Nanobody variants against an HTH HARE-type domain

The surface covered by this nanobody ran from a largely hydrophobic helix face, across neighboring strands with exposed polar groups, to a loop and a helix near the end of the chain. It belonged to an HTH HARE-type domain-containing protein from the Terrabacteria group, and the sequence used may represent just one domain.

Target sequence: MTVDDWVLEAVQLAGANGATVRDVQRRIDERHYEELAIDTIEASLATLLISERVTEQDGRWTFVRKTTKEDALKRLFGDA

Starting nanobody: EVQLVESGGGVVQPGGSLRLSCAASGFTFSRKSMYWYRQAAGIERELIASITPSGIIAYVDSVKGRFTISRDNSENTMYLQMNSLRAEDTGLYYCAATNPSRRRLGGYLVLYWGQGTLVTVSS

Co-folded model of the target and the binder:
Amino acid sequence: MTVDDWVLEAVQLAGANGATVRDVQRRIDERHYEELAIDTIEASLATLLISERVTEQDGRWTFVRKTTKEDALKRLFGDA
Amino acid sequence: EVQLVESGGGVVQPGGSLRLSCAASGFTFSRKSMYWYRQAAGIERELIASITPSGIIAYVDSVKGRFTISRDNSENTMYLQMNSLRAEDTGLYYCAATNPSRRRLGGYLVLYWGQGTLVTVSS
């Protein structure tokens, strides 16, 4: 699962600011010497999206930490 | 302030179809990823379909080819067309949306939920 792993890695490294699809492409090229097509990256992002590993807002993709429902509620509503 | 209201659930026979709607308010619908989840009795809520603002769509394997997610940004509404329904599709269907407030919450996904709409597939 190297493509999905690479895409996820690229999104994780972008941190809270997130990564555009072109940022993901650039990061993978730098780290793995592969210029993946945009469509390939988008297909991988769709796979990661349905696995709840990433999400997209305003054209930027961010890493989603997989947590329990209780952990997510704690972080959202303050005392967690 | 954020509201998500699901509708369109009901009782159908195996092989039948239903169309679910999720009416959204209280946020900029066109800028948010939207999701459908379902929950069968005794099982954790599972994500089944996603659609992003840029139009990237994804499904879990168990519904791929049978369900179609779509959105209408002019009506702030997301849809789930469910065809070829099976007994195992029975459950409570929720729509969900991401919270974009990343600066306050870091990288965690924050979902707003609707109340759910019941789908029962029985012979």
């Amino acid at each position: 699962m190297t493509v999905d792993d690479w895409v996820l890695e690229a999104v994780q490294l972008a941190g809270a600011n997130g990564a555009t699809v072109r940022d993901v492409q650039r990061r993978i090229d730098e780290r793995h010497y592969e210029e993946l097509a945009i469509d390939t990256i988008e297909a991988s992002l769709a796979t990661l999206l349905i696995s709840e590993r990433v999400t997209e807002q305003d054209g930027r993709w961010t890493f989603v930490r997989k947590t329990t429902k209780e952990d997510a509620l704690k972080r959202l509503f303050g005392d967690a | 302030e954020v509201q998500l209201v699901e509708s369109g659930g009901g009782v159908v026979q195996p092989g039948g179809s239903l169309r679910l709607s999720c009416a959204a308010s209280g946020f900029t619908f066109s800028r948010k990823s939207m999701y459908w989840y379902r929950q069968a009795a005794g099982i954790e809520r599972e994500l089944i379909a996603s659609i992003t603002p840029s139009g990237i769509i994804a499904y879990v394997d168990s519904v791929k080819g049978r369900f179609t997610i779509s959105r209408d940004n002019s009506e702030n509404t997301m849809y789930l067309q469910m065809n070829s329904l099976r007994a195992e599709d029975t459950g409570l269907y929720y729509c969900a949306a991401t919270n974009p407030s990343r600066r306050r919450l870091g990288g965690y996904l924050v979902l707003y939920w609707g109340q759910g709409t019941l789908v029962t597939v029985s012979s």

All structures and outcomes here were computed, and none was checked by experiment. Residues are numbered sequentially along each chain, not by an antibody scheme.

In the starting model, CDR2 lay over target E42, A46, L49, I50, E56 and W61, and CDR1 reached the backbone of target E56. Framework residues met target I50, E52 and T55, while CDR3 extended to target V64, R65, T67, R75 and L76. Each trial was built on the best design so far, called the incumbent, and compared with it.

Trial 1 changed N to L at position 99 in CDR3, where the asparagine grazed target L76. The mutation was predicted to impair binding severely. The variant could not be placed reliably on the target. Leucine might seem a natural partner for another leucine, but the polar amide may have helped shape the binder's loop.

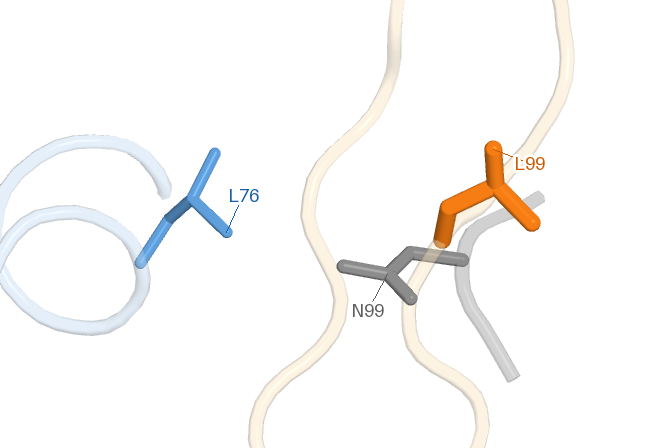
N to L at position 99 near target L76, overlaid on the earlier pose, with the old side chain gray, the new one orange and target residues blue. Each close-up shows one of several predicted models, with close polar atoms joined by dashes; the text goes by what most predictions agree on, which may be fewer bonds.

Trial 2 combined Y to W at position 59 in CDR2 with T to H at position 98 in CDR3. The tyrosine had brushed target I50, and the threonine target T55 and Q57. The pair underperformed in silico and gave no dependable pose. Either larger ring could have been hard to accommodate.

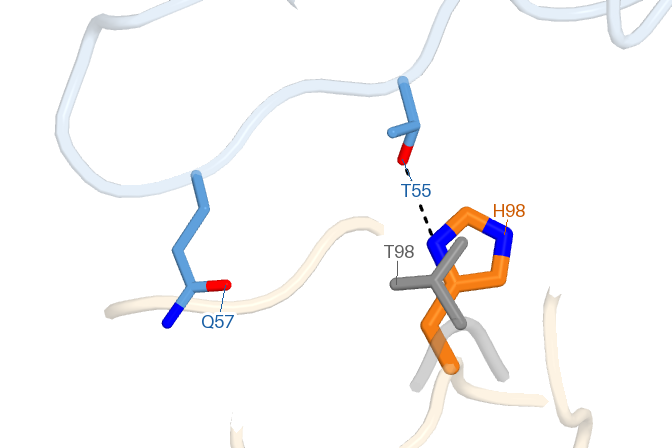
T to H at position 98, with target T55 and Q57.

Trial 3 replaced G with K at position 107 in CDR3, in faint contact with target F63, V64 and R65. This was computed to be highly unfavorable, and the binder's placement became uncertain. Glycine allows backbone angles that other residues resist, so lysine may have distorted the loop, besides bringing positive charge near target R65.

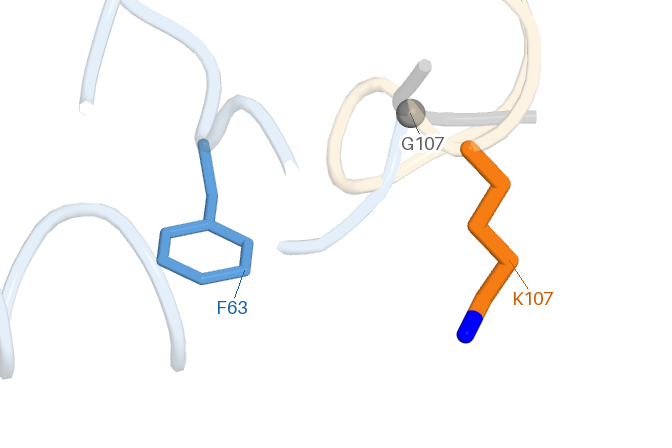
G to K at position 107 near target F63, overlaid on the earlier pose.

In trial 4, S to R at position 54 altered a CDR2 residue that hydrogen-bonded to target E56. The variant underperformed by a wide margin in silico, with no well-defined complex. Although arginine complements glutamate in charge, it was probably too long for a site where a short hydroxyl already reached its partner.

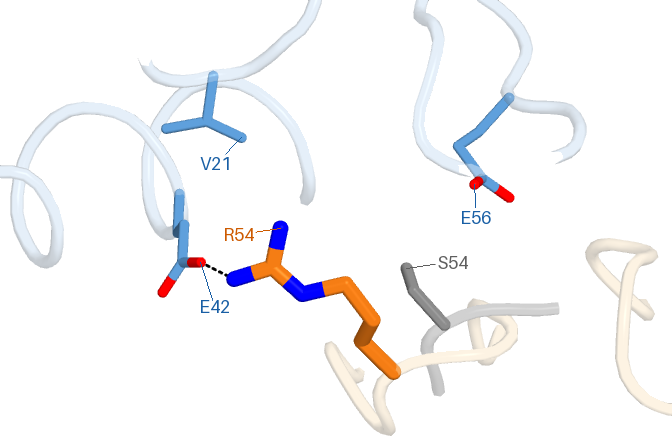
S to R at position 54, with target V21, E42 and E56.

Trial 5 tested T to D at position 98, whose threonine only skimmed target T55 and Q57. The mutation was predicted to improve binding greatly, and the variant replaced the starting design as the incumbent. Binder D98 formed a hydrogen bond to target T55. A carboxylate is a good acceptor for a threonine hydroxyl, which plausibly made it a better match for this polar strand.

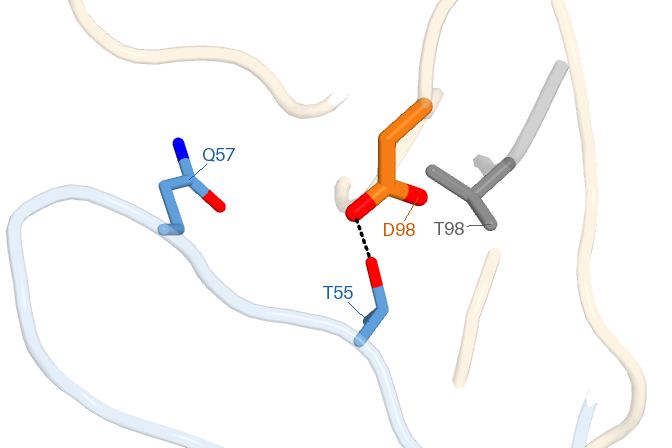
T to D at position 98, with target T55 and Q57.

Trial 6 paired F to V at position 29 in CDR1 with G to W at position 106 in CDR3. The phenylalanine had no consistent target contact, and the glycine lightly met target F63 and R65. The pair outperformed the incumbent in silico, and both mutations were carried forward. Binder V29 stayed off the interface, W106 only grazed target R65, and binder Y108 lost its packing against target T67. These contacts did not explain the gain, and neither mutation could be credited alone.

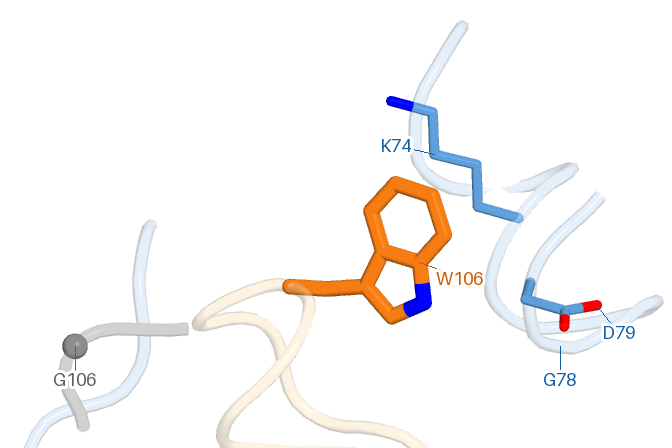
G to W at position 106, with target K74, G78 and D79 and the old binder overlaid on the new pose.

Trial 7 changed S to T at position 33, a CDR1 residue hydrogen-bonded to the backbone of target E56. The mutation was computed to be favorable and joined the incumbent. Threonine kept the same bond. Its extra methyl group may have filled a little space or steadied the hydroxyl, a way for a conservative mutation to help without finding a new partner.

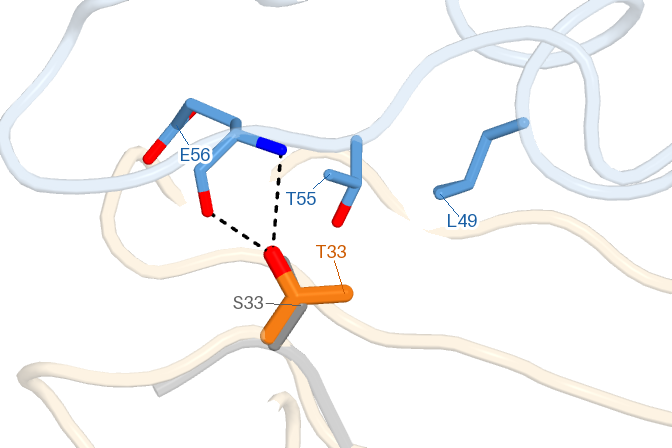
S to T at position 33, with target L49, T55 and E56.

Trial 8 made two CDR2 mutations, P to N at position 53 and A to I at position 58. The proline had rested against target E56, and the alanine against target A46 and I50. Predicted binding was badly impaired, and no trustworthy pose emerged. Losing proline could have loosened the loop, or isoleucine could have crowded the target helix.

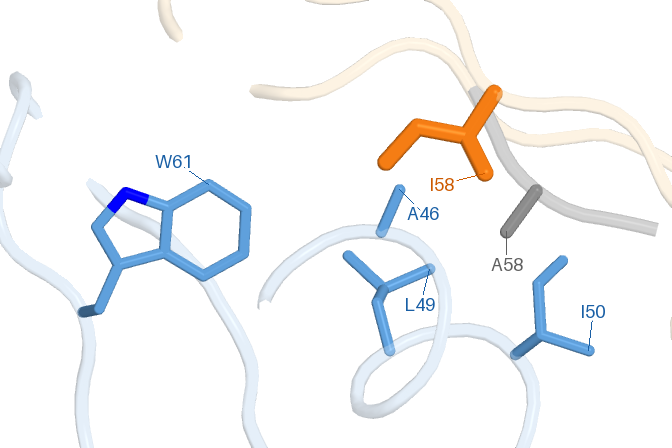
A to I at position 58, with target A46, L49, I50 and W61.

Trial 9 introduced I to H at position 56 in CDR2, where isoleucine nestled against target E42, A46 and W61. The result was computed to be strongly unfavorable. Histidine still met target E42 and W61 and even hydrogen-bonded to the glutamate, but it lost target A46. The new polar bond apparently did not repay the loss of a close hydrophobic fit.

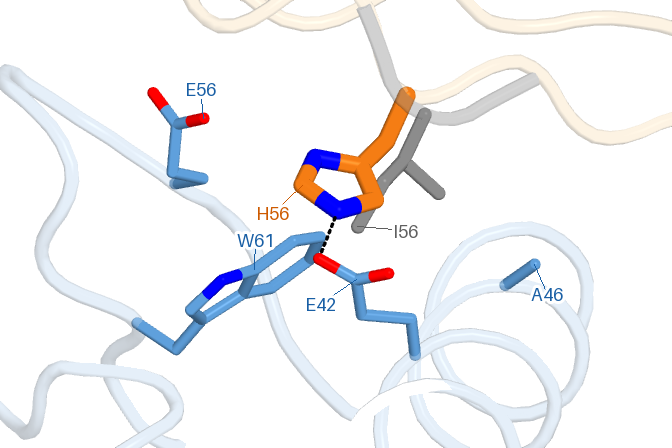
I to H at position 56, with target E42, A46, E56 and W61.

Trial 10 changed R to Y at position 102, a CDR3 site without lasting target contact. The variant performed about as well as the incumbent in silico and was not kept. Tyrosine found no steady partner either, while binder L109 traded packing against target E52 for target T55. Position 102 probably contributed little to the interface.

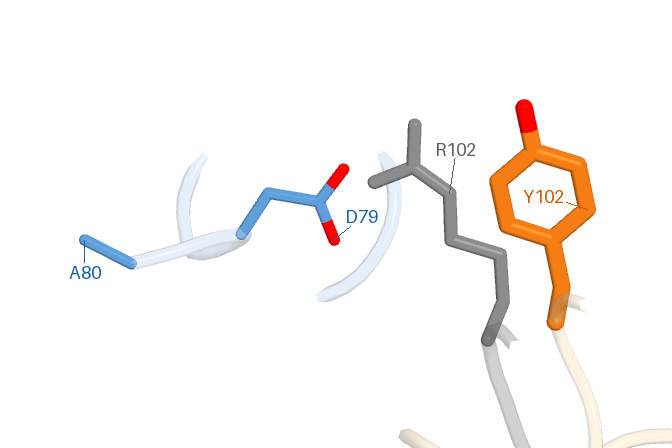
R to Y at position 102, with target D79 and A80.

Trial 11 combined S to R at position 54 with D to H at position 98. In the incumbent, the serine bonded to target E56 through both side chain and backbone, while the aspartate by now only brushed target T55, E56 and Q57. The combination was predicted to impair binding sharply. Binder R54 had no stable contact, and binder T52 lost target L49, although binder H98 and L109 both settled against target T55. Arginine had been damaging alone in trial 4 and could account for the loss, leaving the histidine's share unknown.

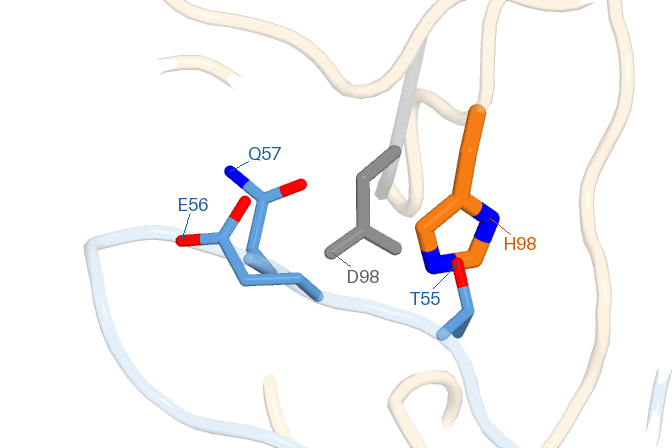
D to H at position 98, with target T55, E56 and Q57.

Trial 12 tested T to L at position 52 in CDR2. This threonine fitted against target L49, E56 and W61 and hydrogen-bonded to the glutamate. The variant fell far short of the incumbent in silico. Leucine touched the same residues but could not form the bond, and the pose shifted. Binder S50 came away from target L49, while binder P53 lost its packing and S54 its backbone bond with target E56. The small hydroxyl-bearing side chain seemed to hold its neighbors in register.

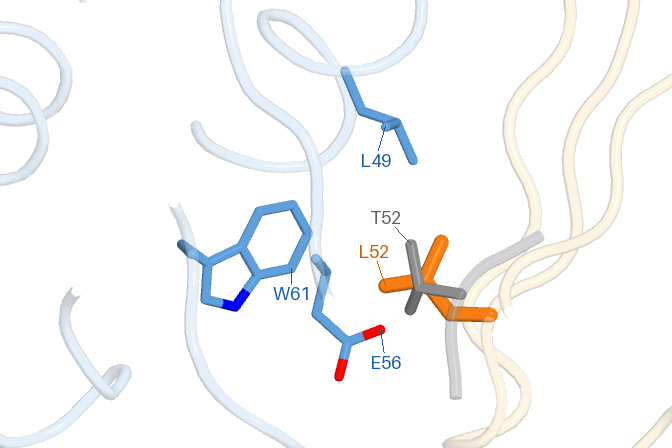
T to L at position 52, with target L49, E56 and W61.

Trial 13 tried T to N at position 52, replacing the same threonine amid target L49, E56 and W61. This was computed to be very unfavorable, and the model settled on no clear arrangement. Asparagine can donate hydrogen bonds, so polarity alone appeared insufficient, and threonine's compact, branched shape probably mattered too.

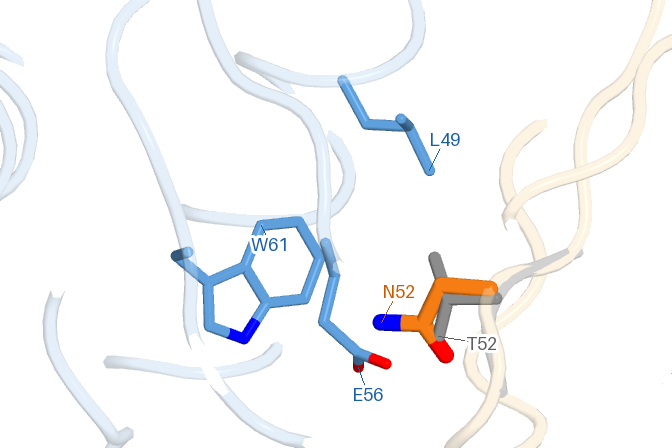
T to N at position 52 near target L49, E56 and W61, overlaid on the earlier pose.

Trial 14 changed A to V at position 58, which faced target A46 and I50. The mutation was predicted to impair binding greatly. Valine kept those contacts and added target L49, but binder T52 lost that same leucine and binder I56 lost target E42. The extra bulk likely wedged CDR2 away from the helix, consistent with the isoleucine variant in trial 8.

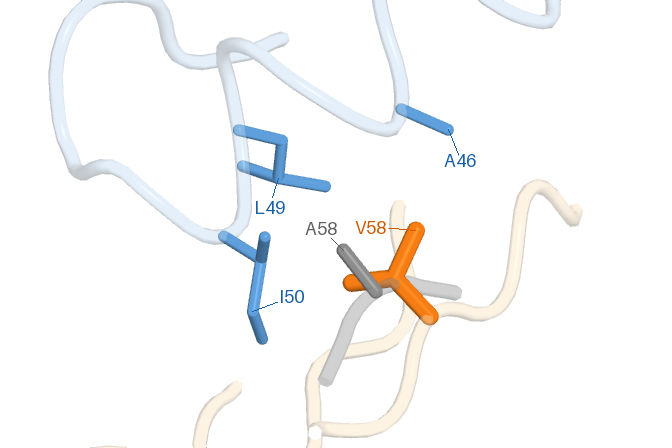
A to V at position 58, with target A46, L49 and I50.

Trial 15 joined I to W at position 57 in CDR2 with D to Q at position 98. The isoleucine had skimmed target A46, and the aspartate target T55, E56 and Q57. Predicted binding was essentially unchanged, so the incumbent stayed. Binder W57 remained marginal, Q98 hydrogen-bonded to target T55, and binder L105 gained contact with target L76. Unless the mutations offset each other, an oxygen acceptor at position 98 may have mattered more than negative charge.

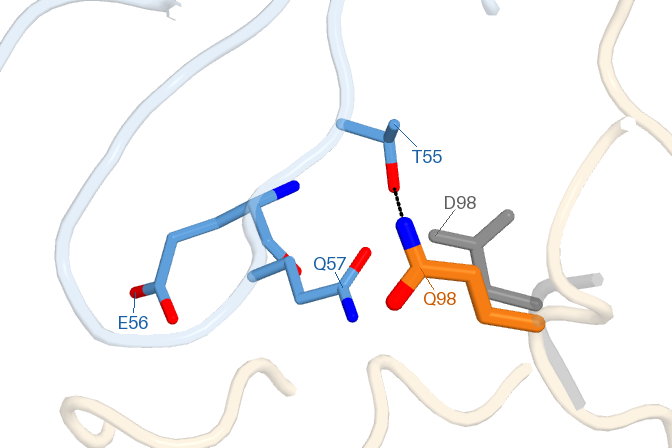
D to Q at position 98, with target T55, E56 and Q57.

Trial 16 combined T to W at position 52 with Y to I at position 59. The threonine had engaged target L49, E56 and W61, whereas the tyrosine just reached target I50. The pair underperformed heavily in silico and yielded no credible pose. Given the other results at position 52, the bulky tryptophan was the likelier cause, though it was not tested alone.

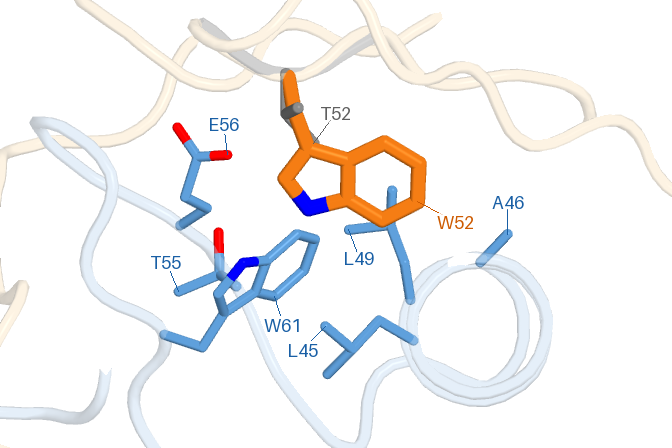
T to W at position 52 near target L49, E56 and W61, overlaid on the earlier pose.

Trial 17 changed T to D at position 33 and G to R at position 107. The threonine had bonded to the backbone of target E56, and the glycine's backbone to that of target R65. Together they were computed to be highly unfavorable, leaving the complex unresolved. Aspartate may have been repelled by target E56, and arginine may have disturbed CDR3 as suspected for lysine in trial 3.

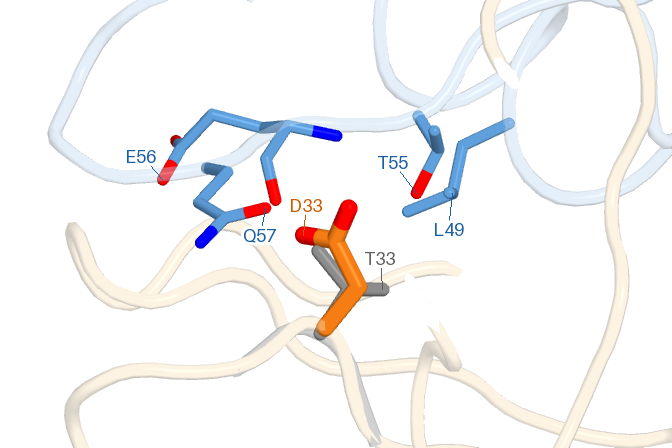
T to D at position 33 near target L49, T55, E56 and Q57, overlaid on the earlier pose.

Trial 18 paired R to N at position 31 in CDR1 with Y to F at position 108 in CDR3. The arginine had grazed target Q57 and D58, and the tyrosine lay against target R65 and R75. The pair was computed to be roughly neutral and was not retained. Binder N31 had no steady contact, F108 kept only target R65, and binder L109 gained target T55. The tyrosine hydroxyl seemed dispensable in this setting.

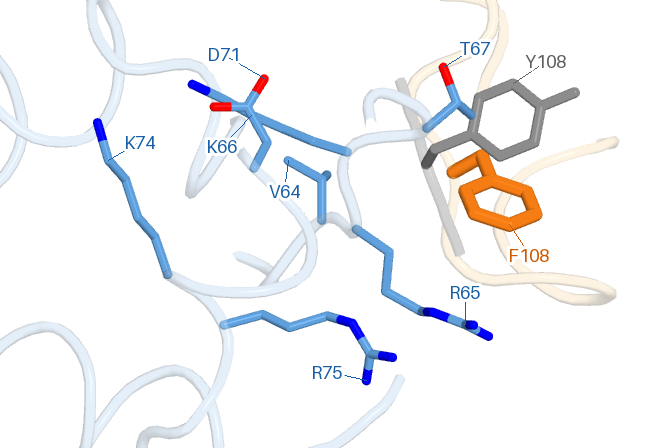
Y to F at position 108, with target residues including V64, R65, T67 and R75.

The best design overall was the incumbent from trial 7, which far outperformed the start in silico and had a confidently predicted interface. It carried F to V at position 29, S to T at position 33, T to D at position 98 and G to W at position 106.

Final nanobody: EVQLVESGGGVVQPGGSLRLSCAASGFTVSRKTMYWYRQAAGIERELIASITPSGIIAYVDSVKGRFTISRDNSENTMYLQMNSLRAEDTGLYYCAADNPSRRRLWGYLVLYWGQGTLVTVSS

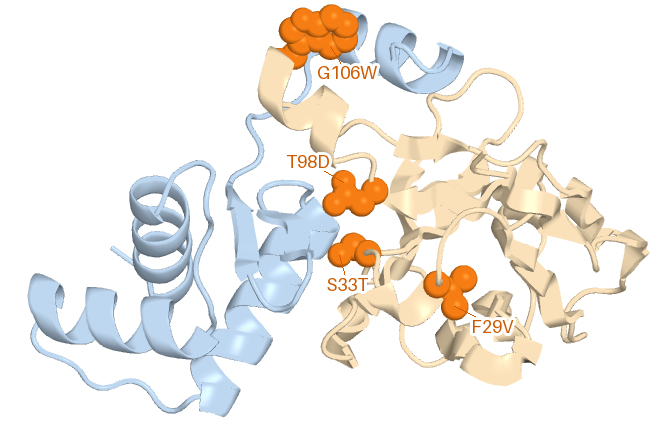
The final complex, with the target pale blue, the binder pale orange and side chains that differ from the start as orange spheres.

Against this target, the predictions favored small hydroxyl-bearing residues around target E56: threonine at binder positions 33 and 52 and serine at 54, with P53 packed alongside. Facing the target helix, they favored a close hydrophobic fit from isoleucine at binder position 56 and a side chain as small as alanine at 58. The unvaried framework also contributed, with binder Y35 and Y37 bonding to target T55 and E52, binder L47 and V60 covering target I50, and binder E44 forming a salt bridge with target K69.

In CDR3, the predictions favored an acceptor such as aspartate, or perhaps glutamine, at position 98, and glycine at 107 for backbone pairing with target R65. An aromatic ring at binder position 108 lay against that arginine, and binder L109 covered target E52 and V64. Binder W106 was supported only together with V29. The changes to avoid were added bulk at binder positions 52 and 58, long cationic side chains at 54 and 107, histidine at 56 and leucine at 99. A new contact did not bring better predicted binding when it came at the cost of the close fit around it.